# Binder design against 6,7-dimethyl-8-ribityllumazine synthase

The target was 6,7-dimethyl-8-ribityllumazine synthase from Pentapetalae.

Target sequence: MFSCDSCGLFSLTNFIWGQHKVVARFNEIVTKQLLEGALETFKKYSVREEDIDVVWVPGSFEIGVVADRLGRSRNYHAVLCIGAVIRGDTSHYEAVANTAASGVFSAGLNSGVPCIFGVLTCDNMEQALNRAGGKSGNKGAEAAVTAIEMASLFEHHLK

Starting minibinder: PNLRIEPRASRRARRRARREARRLGLPEPMRGIVIVAANGSDEPLSPEQMAEMLARVDAFLADQ

Predicted structure:
């Protein structure tokens, strides 16, 4: 028996749950490509591998609070945040994307350390892959350049 | 539970380099960059899960 709200919720829940598993698996793949782009960029600009820590969080909801803690520690010249948020249903996507963006912005303000938002927010997986090392470049690499520039700017010009 | 921390250098080595630069009047070495990378979860953590995650981050920072 398919009841509209319960079956609609069950059907939507089953569909969303299946979509979450597929999207989550691809988001992890995209985030790994962003990370490799960032690490390659740091190497290109002579940031030593031993000067880079990597912290993996469960998802984009947690980026801001972790960035805030790391920035407040004063152990780092910059915090680079990477991830991928790919549109699934409209309300869930916007909540995740907005929370991630607001969280990173707040972490920068509260910690006084540059916190760089390198999270892809895309309508579909093709857009995400194109911007994670595909034909539209690598957002992680671009964000890594910004992290270097902002760290240098804060060290030498805005103190 | 999907918090992973991949430190690249020991805290002692970084502290030693900074102390030596200050002693010699040289520019201090870069303190480093941390990358916060999100796995694919798009469900927020429960308050208990968040507290556990932050406690692990705090423990990591205390060792730095």
């Amino acid at each position: 028996m398919f009841s509209c709200d319960s079956c609609g919720l069950f059907s939507l829940t089953n569909f969303i749950w299946g979509q979450h598993k597929v999207v989550a698996r691809f988001n992890e793949i995209v985030t790994k490509q962003l990370l490799e782009g960032a690490l390659e960029t740091f190497k290109k600009y002579s940031v030593r591998e031993e000067d880079i820590d990597v912290v993996w969080v469960p998802g984009s909801f947690e980026i801001g609070v972790v960035a805030d803690r790391l920035g407040r520690s004063r152990n780092y010249h910059a915090v680079l945040c990477i991830g991928a948020v790919i549109r699934g249903d409209t309300s869930h996507y916007e909540a995740v994307a907005n929370t991630a963006a607001s969280g990173v912005f707040s972490a920068g303000l509260n910690s006084g350390v540059p916190c760089i938002f390198g999270v892809l927010t895309c309508d579909n997986m093709e857009q995400a892959l194109n911007r994670a090392g595909g034909k539209s470049g690598n957002k992680g690499a671009e964000a890594a350049v910004t992290a270097i520039e902002m760290a240098s700017l804060f060290e030498h010009h805005l103190k | 539970p999907n918090l992973r921390i991949e430190p690249r250098a020991s805290r002692r080595a970084r502290r030693r380099a900074r102390r030596e630069a200050r002693r010699l009047g040289l520019p201090e070495p870069m303190r480093g960059i941390v990358i916060v990378a999100a796995n694919g979860s798009d469900e927020p953590l429960s308050p208990e899960q968040m507290a556990e995650m932050l406690a692990r981050v705090d423990a990591f920072l205390a060792d730095q």

All structures and binding effects described here were predicted by computation, not measured by experiment.

## Arg8Ser, Glu43Pro, Phe60Trp and Gln64Lys

These replacements were predicted to be neutral for binding, so the starting design remained the parent sequence, the best so far. Binder loop residue 8 traded a salt bridge with target Glu49 for hydrogen bonds to Glu50 and Asp53, perhaps an even exchange. Trp60 leaned on target Asp53, while Pro43 and Lys64 made little contact.

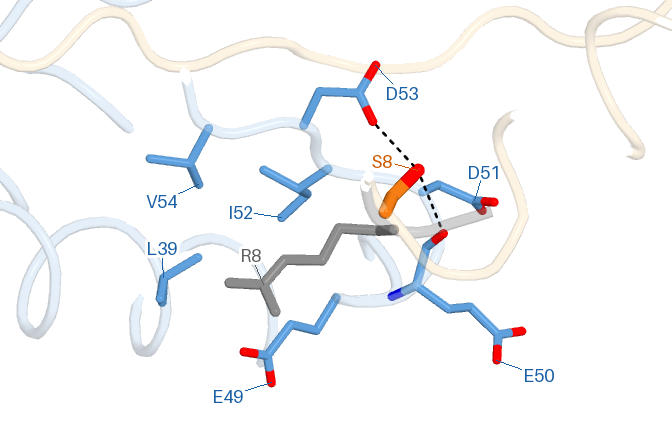
Arg8Ser near target Glu49, Glu50 and Asp53, with the old side chain gray, the new one orange and target residues blue. Dashes in these pictures mark polar contacts in a single prediction; the description keeps to bonds found in a majority of the models.

## Val34Gln

Val34Gln gave a mutant predicted to bind more loosely than the parent sequence. In the binder's second strand, valine had nestled against target Leu70, Tyr76 and Val79. Glutamine added hydrogen bonds to target Asp53 and Tyr76, but these probably did not repay the burial of an amide among hydrophobic groups.

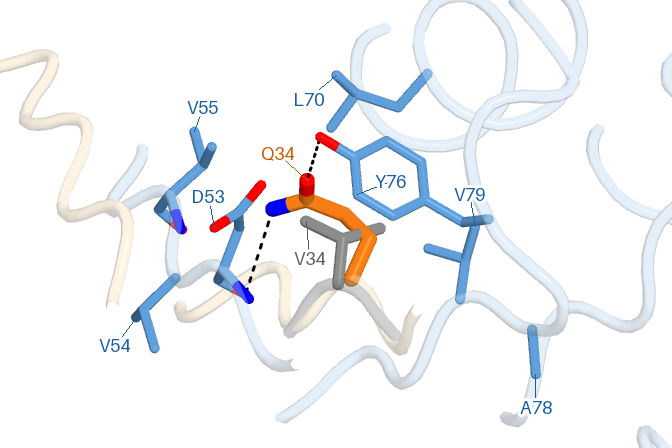
Val34Gln among target Asp53, Leu70, Tyr76 and Val79.

## Ile35Val

Predicted affinity after Ile35Val stood level with that of the parent sequence, which was retained. The shorter side chain lost target Phe42, Ile52 and Val54 but still reached Leu35, Leu80 and Ile82, which apparently sufficed.

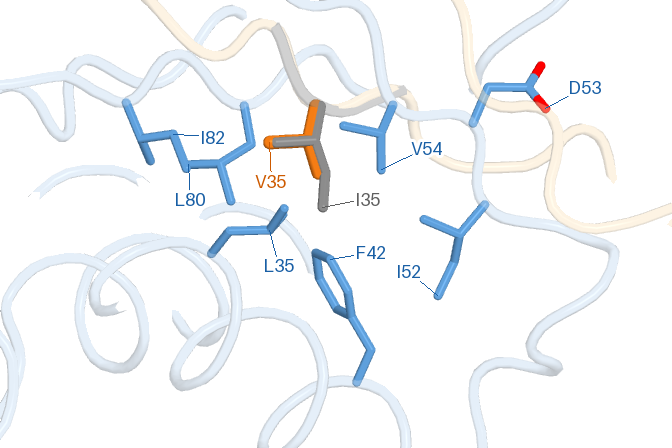
Ile35Val near target Leu35, Phe42, Leu80 and Ile82.

## Leu3Met, Glu6Val, Ala9Ile and Asp58Asn

With these replacements in place, modelled binding was about the same, and the parent sequence stayed. Val6 and Ile9 preserved contacts with target Val54 and Glu50, respectively, and Met3 remained peripheral. In the binder's second helix, Asn58 substituted a hydrogen bond for the salt bridge to target Arg69.

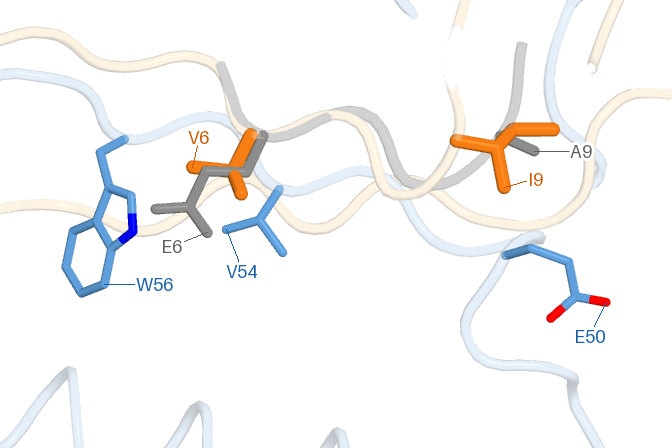
Glu6Val and Ala9Ile near target Glu50, Val54 and Trp56.

## Gly32Phe, Ile35Val, Ala37Ile and Asn39Asp

This combination was favorable for predicted binding and became the parent sequence. The binder's second strand, hydrogen-bonded between two target strands, slipped by one residue. Phe32 took the site formerly held by Ile33, contacting target Phe42, Val47, Ala78, Ala147, Ile148 and Ala151, where glycine had offered only a backbone bond to His77.

Binder residues 33 and 34 inherited the former sites of 34 and 35. Val35 now faced target Val57 and Ile63, Ile37 left Trp56 for Ile63 and Val119, and Asp39 bonded to the backbone of Pro58 instead of Val57. Fuller hydrophobic burial plausibly helped, although no single replacement could be credited.

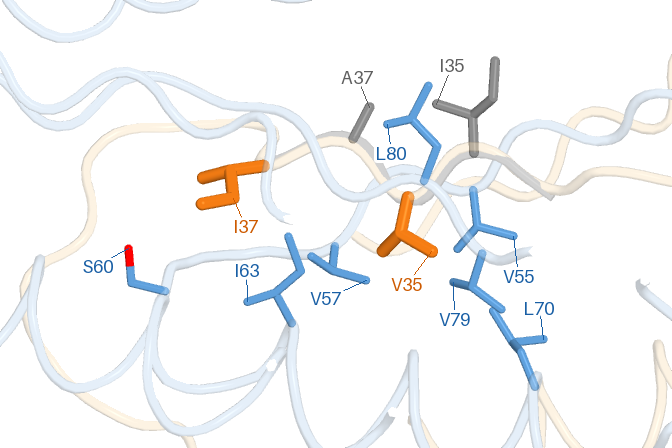
Ile35Val and Ala37Ile near target Val57, Ser60 and Ile63.

## Ile33Val

The Ile33Val mutant was computed to bind more tightly and became the parent sequence. Valine gave up target Val55 but retained Leu70, Tyr76 and Val79, while binder Gly40 gained a backbone bond to target Pro58. The smaller side chain may have let the strand settle more comfortably.

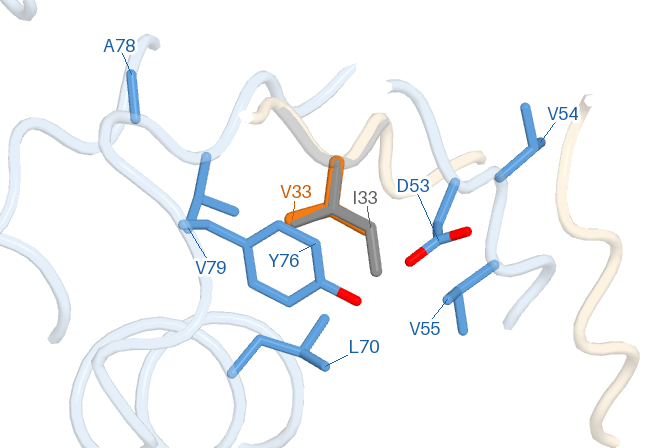
Ile33Val among target Val55, Leu70, Tyr76 and Val79.

## Asn2Leu, Arg31Tyr, Phe32Gly and Val33Glu

Predicted affinity after these replacements fell below that of the parent sequence. Gly32 vacated the hydrophobic pocket and the strand slid back, placing charged Glu33 against target Phe42, probably a poor substitute for an aromatic ring. Tyr31 lacked arginine's salt bridge to target Asp53, and Leu2 stayed peripheral.

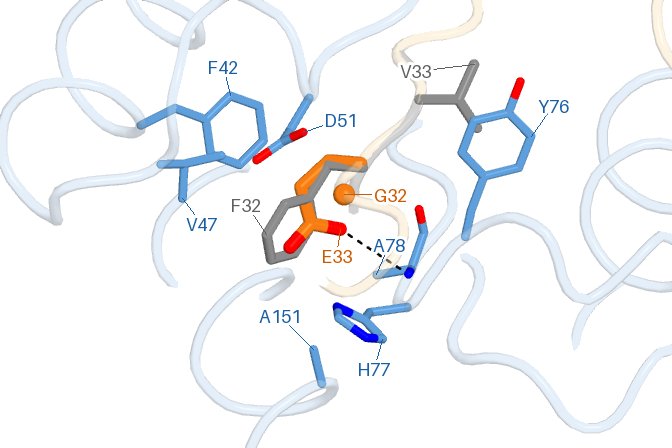
Val33Glu and Phe32Gly near target Phe42, Val47 and His77.

## Asn2Tyr, Glu6Tyr, Ala17Ser and Met53Lys

With these replacements in place, modelled binding was far weaker than for the parent sequence. Met53, in the second helix, had rested on target Glu62 and Val66, whereas lysine found no stable partner. Ser17 lost target Glu50, Tyr6 exchanged a hydrogen bond to target Trp56 for packing, and Tyr2 hardly engaged. The lost helix contacts may have contributed most.

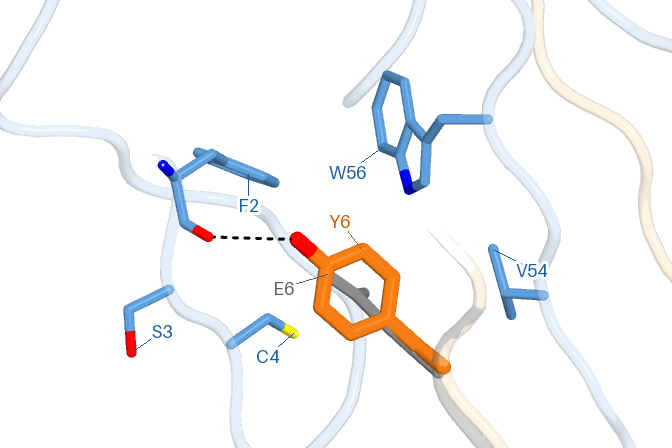
Glu6Tyr near target Val54 and Trp56.

## Arg8Lys, Ala38Gln, Leu45Met and Val57Leu

This set was unfavorable for predicted binding. Lys8 kept the positive charge but lost the salt bridge to target Glu49 and contacts with Leu39 and Val54. Gln38 and Met45 retained their partners and Leu57 added target Val66, making position 8 the likeliest cause.

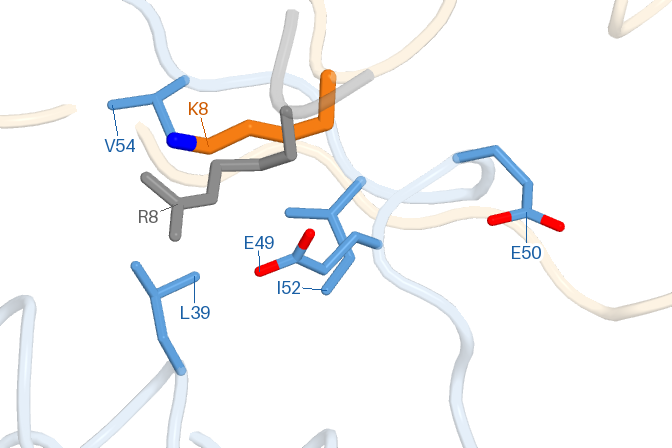
Arg8Lys near target Leu39, Glu49 and Val54.

## Gly40Asp

Gly40Asp gave a mutant predicted to be on par with the parent sequence, and it was not retained. This loop position exchanged its backbone bond to target Pro58 for a hydrogen bond to Asn27. Repulsion from nearby target Asp89 may have offset any benefit.

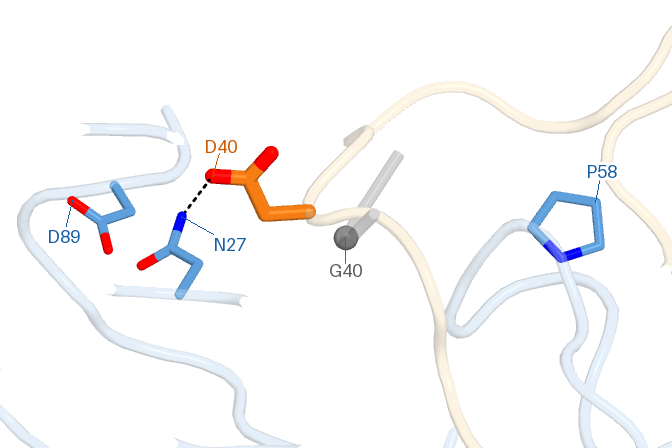
Gly40Asp near target Asn27, Pro58 and Asp89.

## Phe32Lys

Computed affinity after Phe32Lys stood far below that of the parent sequence. Lysine left the hydrophobic pocket and formed a salt bridge with target Asp53, while binder Val33 shifted toward target Phe42. This isolated replacement suggested that the ring both filled the pocket and held the strand in register.

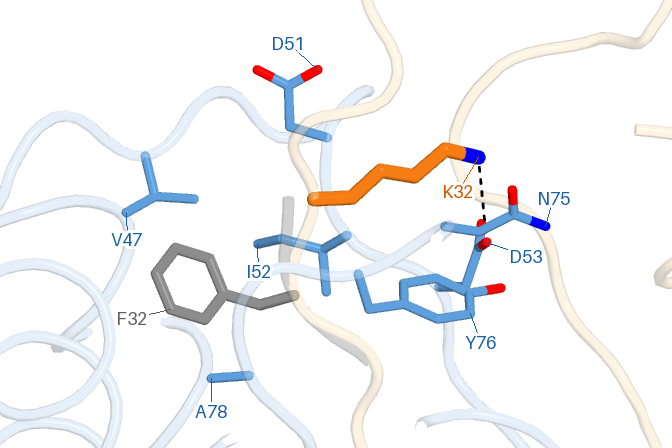
Phe32Lys near target Asp51, Asp53 and Tyr76.

## Arg14His, Pro29Ile, Asp39Pro and Glu43Phe

With these replacements in place, predicted binding was weaker than for the parent sequence. His14, in the first helix, hydrogen-bonded to target Asp51 but lost the salt bridge to Asp53. Ile29 drew away from target Asp51, and Pro39, which lacks a backbone NH, no longer bonded to target Pro58. New contact between Phe43 and target His92 apparently did not compensate.

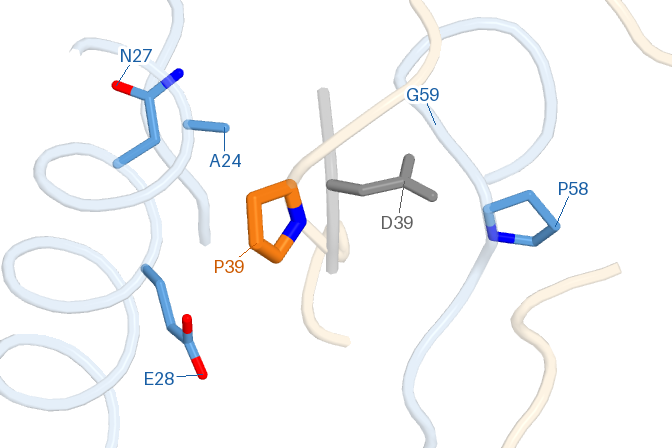
Asp39Pro near target Asn27, Glu28 and Pro58.

## Pro29Tyr, Arg31His, Val34Tyr and Glu43Met

These replacements were highly unfavorable for predicted binding. Tyr34 reached beyond valine's site to target Ala38, Leu39 and Phe42, but its bulk may have strained the fit. His31 lost the salt bridge to target Asp53, Tyr29 moved from target Asp51 to Arg48, and Met43 remained marginal.

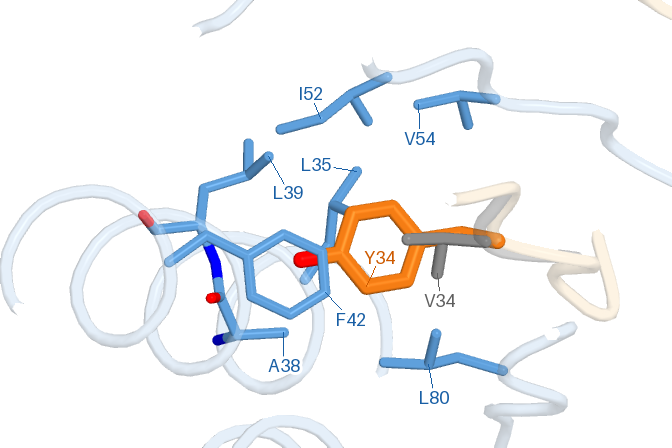
Val34Tyr among target Leu35, Ala38, Leu39 and Phe42.

## Arg8Ile

The Arg8Ile mutant was predicted to bind more loosely than the parent sequence. Isoleucine touched the same target residues but lost the salt bridge to Glu49 and the backbone bond to Ile52. These polar interactions appeared to matter here, although the starting design had tolerated serine, which formed its own hydrogen bonds.

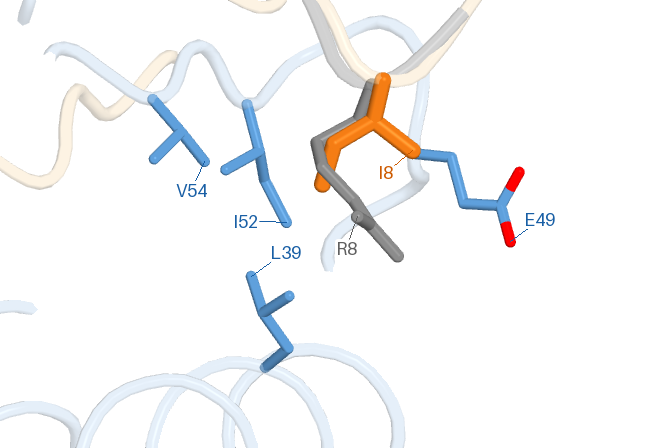
Arg8Ile near target Leu39, Glu49, Ile52 and Val54.

## Leu3Phe, Arg8Tyr, Val35Leu and Leu61Met

Modelled affinity after these replacements stood below that of the parent sequence. Phe3 gained packing around target Pro58, Leu35 reached toward target Val66 and Leu70, and Met61 traded target Arg69 for Tyr76. Tyr8, however, lost both of arginine's polar interactions, which could explain the decline, as could crowding by Leu35.

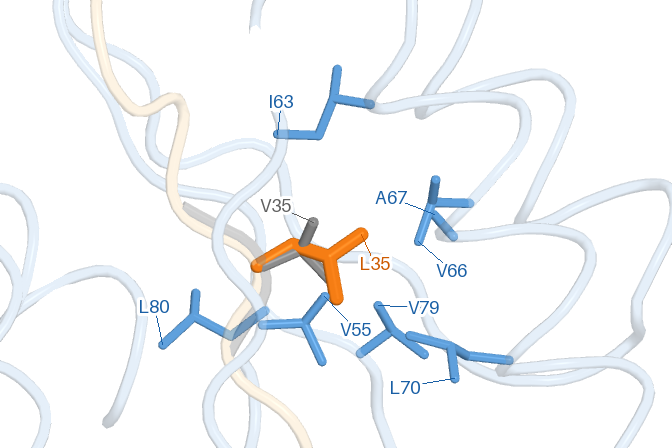
Val35Leu among target Ile63, Val66, Leu70 and Val79.

## Arg14His, Arg31Pro, Val34Asn and Met53Phe

With these replacements in place, predicted binding was far weaker than for the parent sequence. His14 and Pro31 together removed both arginine salt bridges to target Asp53. Asn34 lost target Leu80 and put an amide beside Leu35 and Ile82, probably at a desolvation cost. Phe53 kept target Val66 but exchanged Glu62 for Val55.

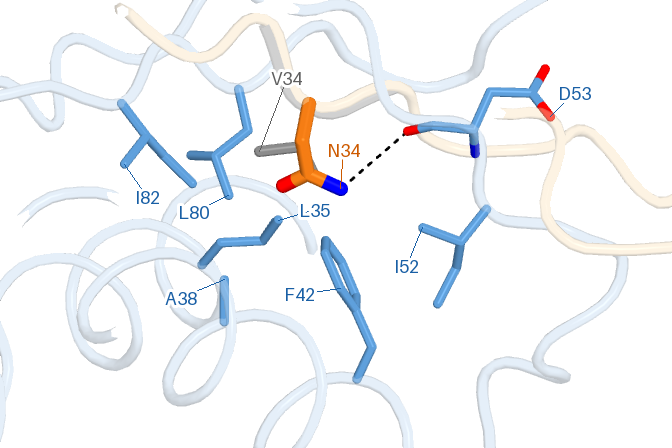
Val34Asn near target Leu35, Leu80 and Ile82.

## Asn2Leu, Arg31Tyr, Phe32Gly and Val57Ile

This combination was strongly unfavorable for computed binding. Gly32 again left the pocket around target Phe42, keeping only backbone bonds, and Tyr31 retained only target Asp51. Ile57 added target Val66 and Leu2 changed little. The decline was consistent with an anchoring role for binder Phe32.

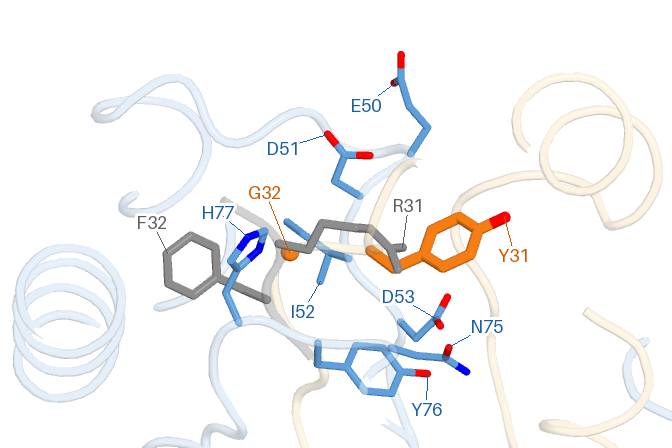
Phe32Gly and Arg31Tyr near target Asp51, Asp53 and His77.

## Asn2Pro, Leu3Phe, Gly40Asp and Asp42Gly

This mutant was predicted to bind more tightly and became the parent sequence. Pro2 settled against target Pro58, while Phe3 stayed peripheral. Gly42 gave up target Thr90, and Asp40 now hydrogen-bonded to both the side chain and backbone of target Ser60. Since Gly40Asp alone had been neutral, a flexible, uncharged neighbor may have helped it reach Ser60, though this was not tested separately.

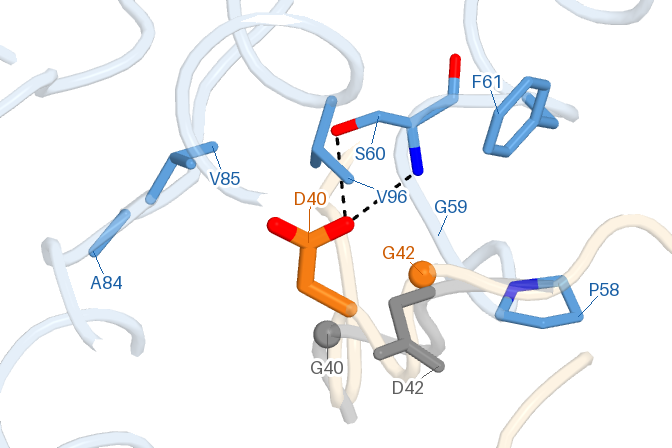
Gly40Asp and Asp42Gly near target Pro58, Ser60 and Phe61.

## Arg4Leu, Ala9Phe, Glu43Lys and Leu45Ser

Predicted affinity after these replacements stood far below that of the parent sequence. Ser45 added a hydrogen bond to target Glu62 but lost leucine's contact with Pro58. Leu4 kept target Trp56, Phe9 added target Glu49, and Lys43 hardly engaged. Binder Arg8 also lost several interactions, yet the contacts did not clearly explain so large a decline.

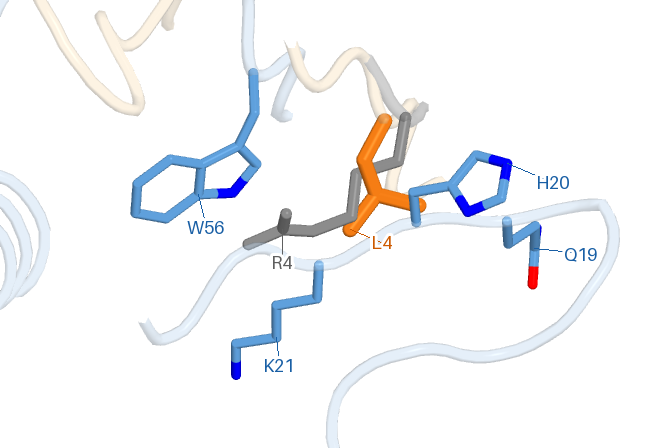
Arg4Leu near target Lys21 and Trp56.

## What the target wants from a binder

The best design carried Asn2Pro, Leu3Phe, Gly32Phe, Ile33Val, Ile35Val, Ala37Ile, Asn39Asp, Gly40Asp and Asp42Gly. It was predicted to bind far better than the starting design, with a confidently modelled interface.

Final sequence: PPFRIEPRASRRARRRARREARRLGLPEPMRFVVVVIADDSGEPLSPEQMAEMLARVDAFLADQ

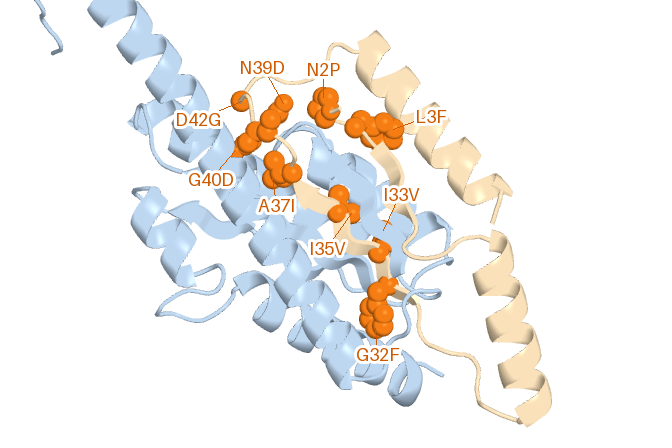
The final complex, with the target pale blue, the binder pale orange and side chains that differ from the start as orange spheres.

The predictions favored a hydrophobic binder strand paired between two target strands. Its clearest anchor was Phe32, in the pocket around target Phe42 and Ile148. Compact, beta-branched side chains followed: Val33 against target Leu70 and Val79, Val34 against Leu35 and Leu80, and Val35 and Ile37 against Ile63.

Around this core, the predictions favored binder Arg8 beside target Glu49 and, in the final loop context, Asp40 beside target Ser60. Less certain, because they changed only in combinations, were binder Arg14 and Arg31 near the acidic target residues 50–53, and hydrophobic Leu45 and Met53 near target Pro58 and Val66, respectively.

The predictions argued against removing the ring at position 32, burying polar groups along the strand, or placing tyrosine at position 34. Extra contacts or hydrogen bonds alone did not ensure better predicted binding.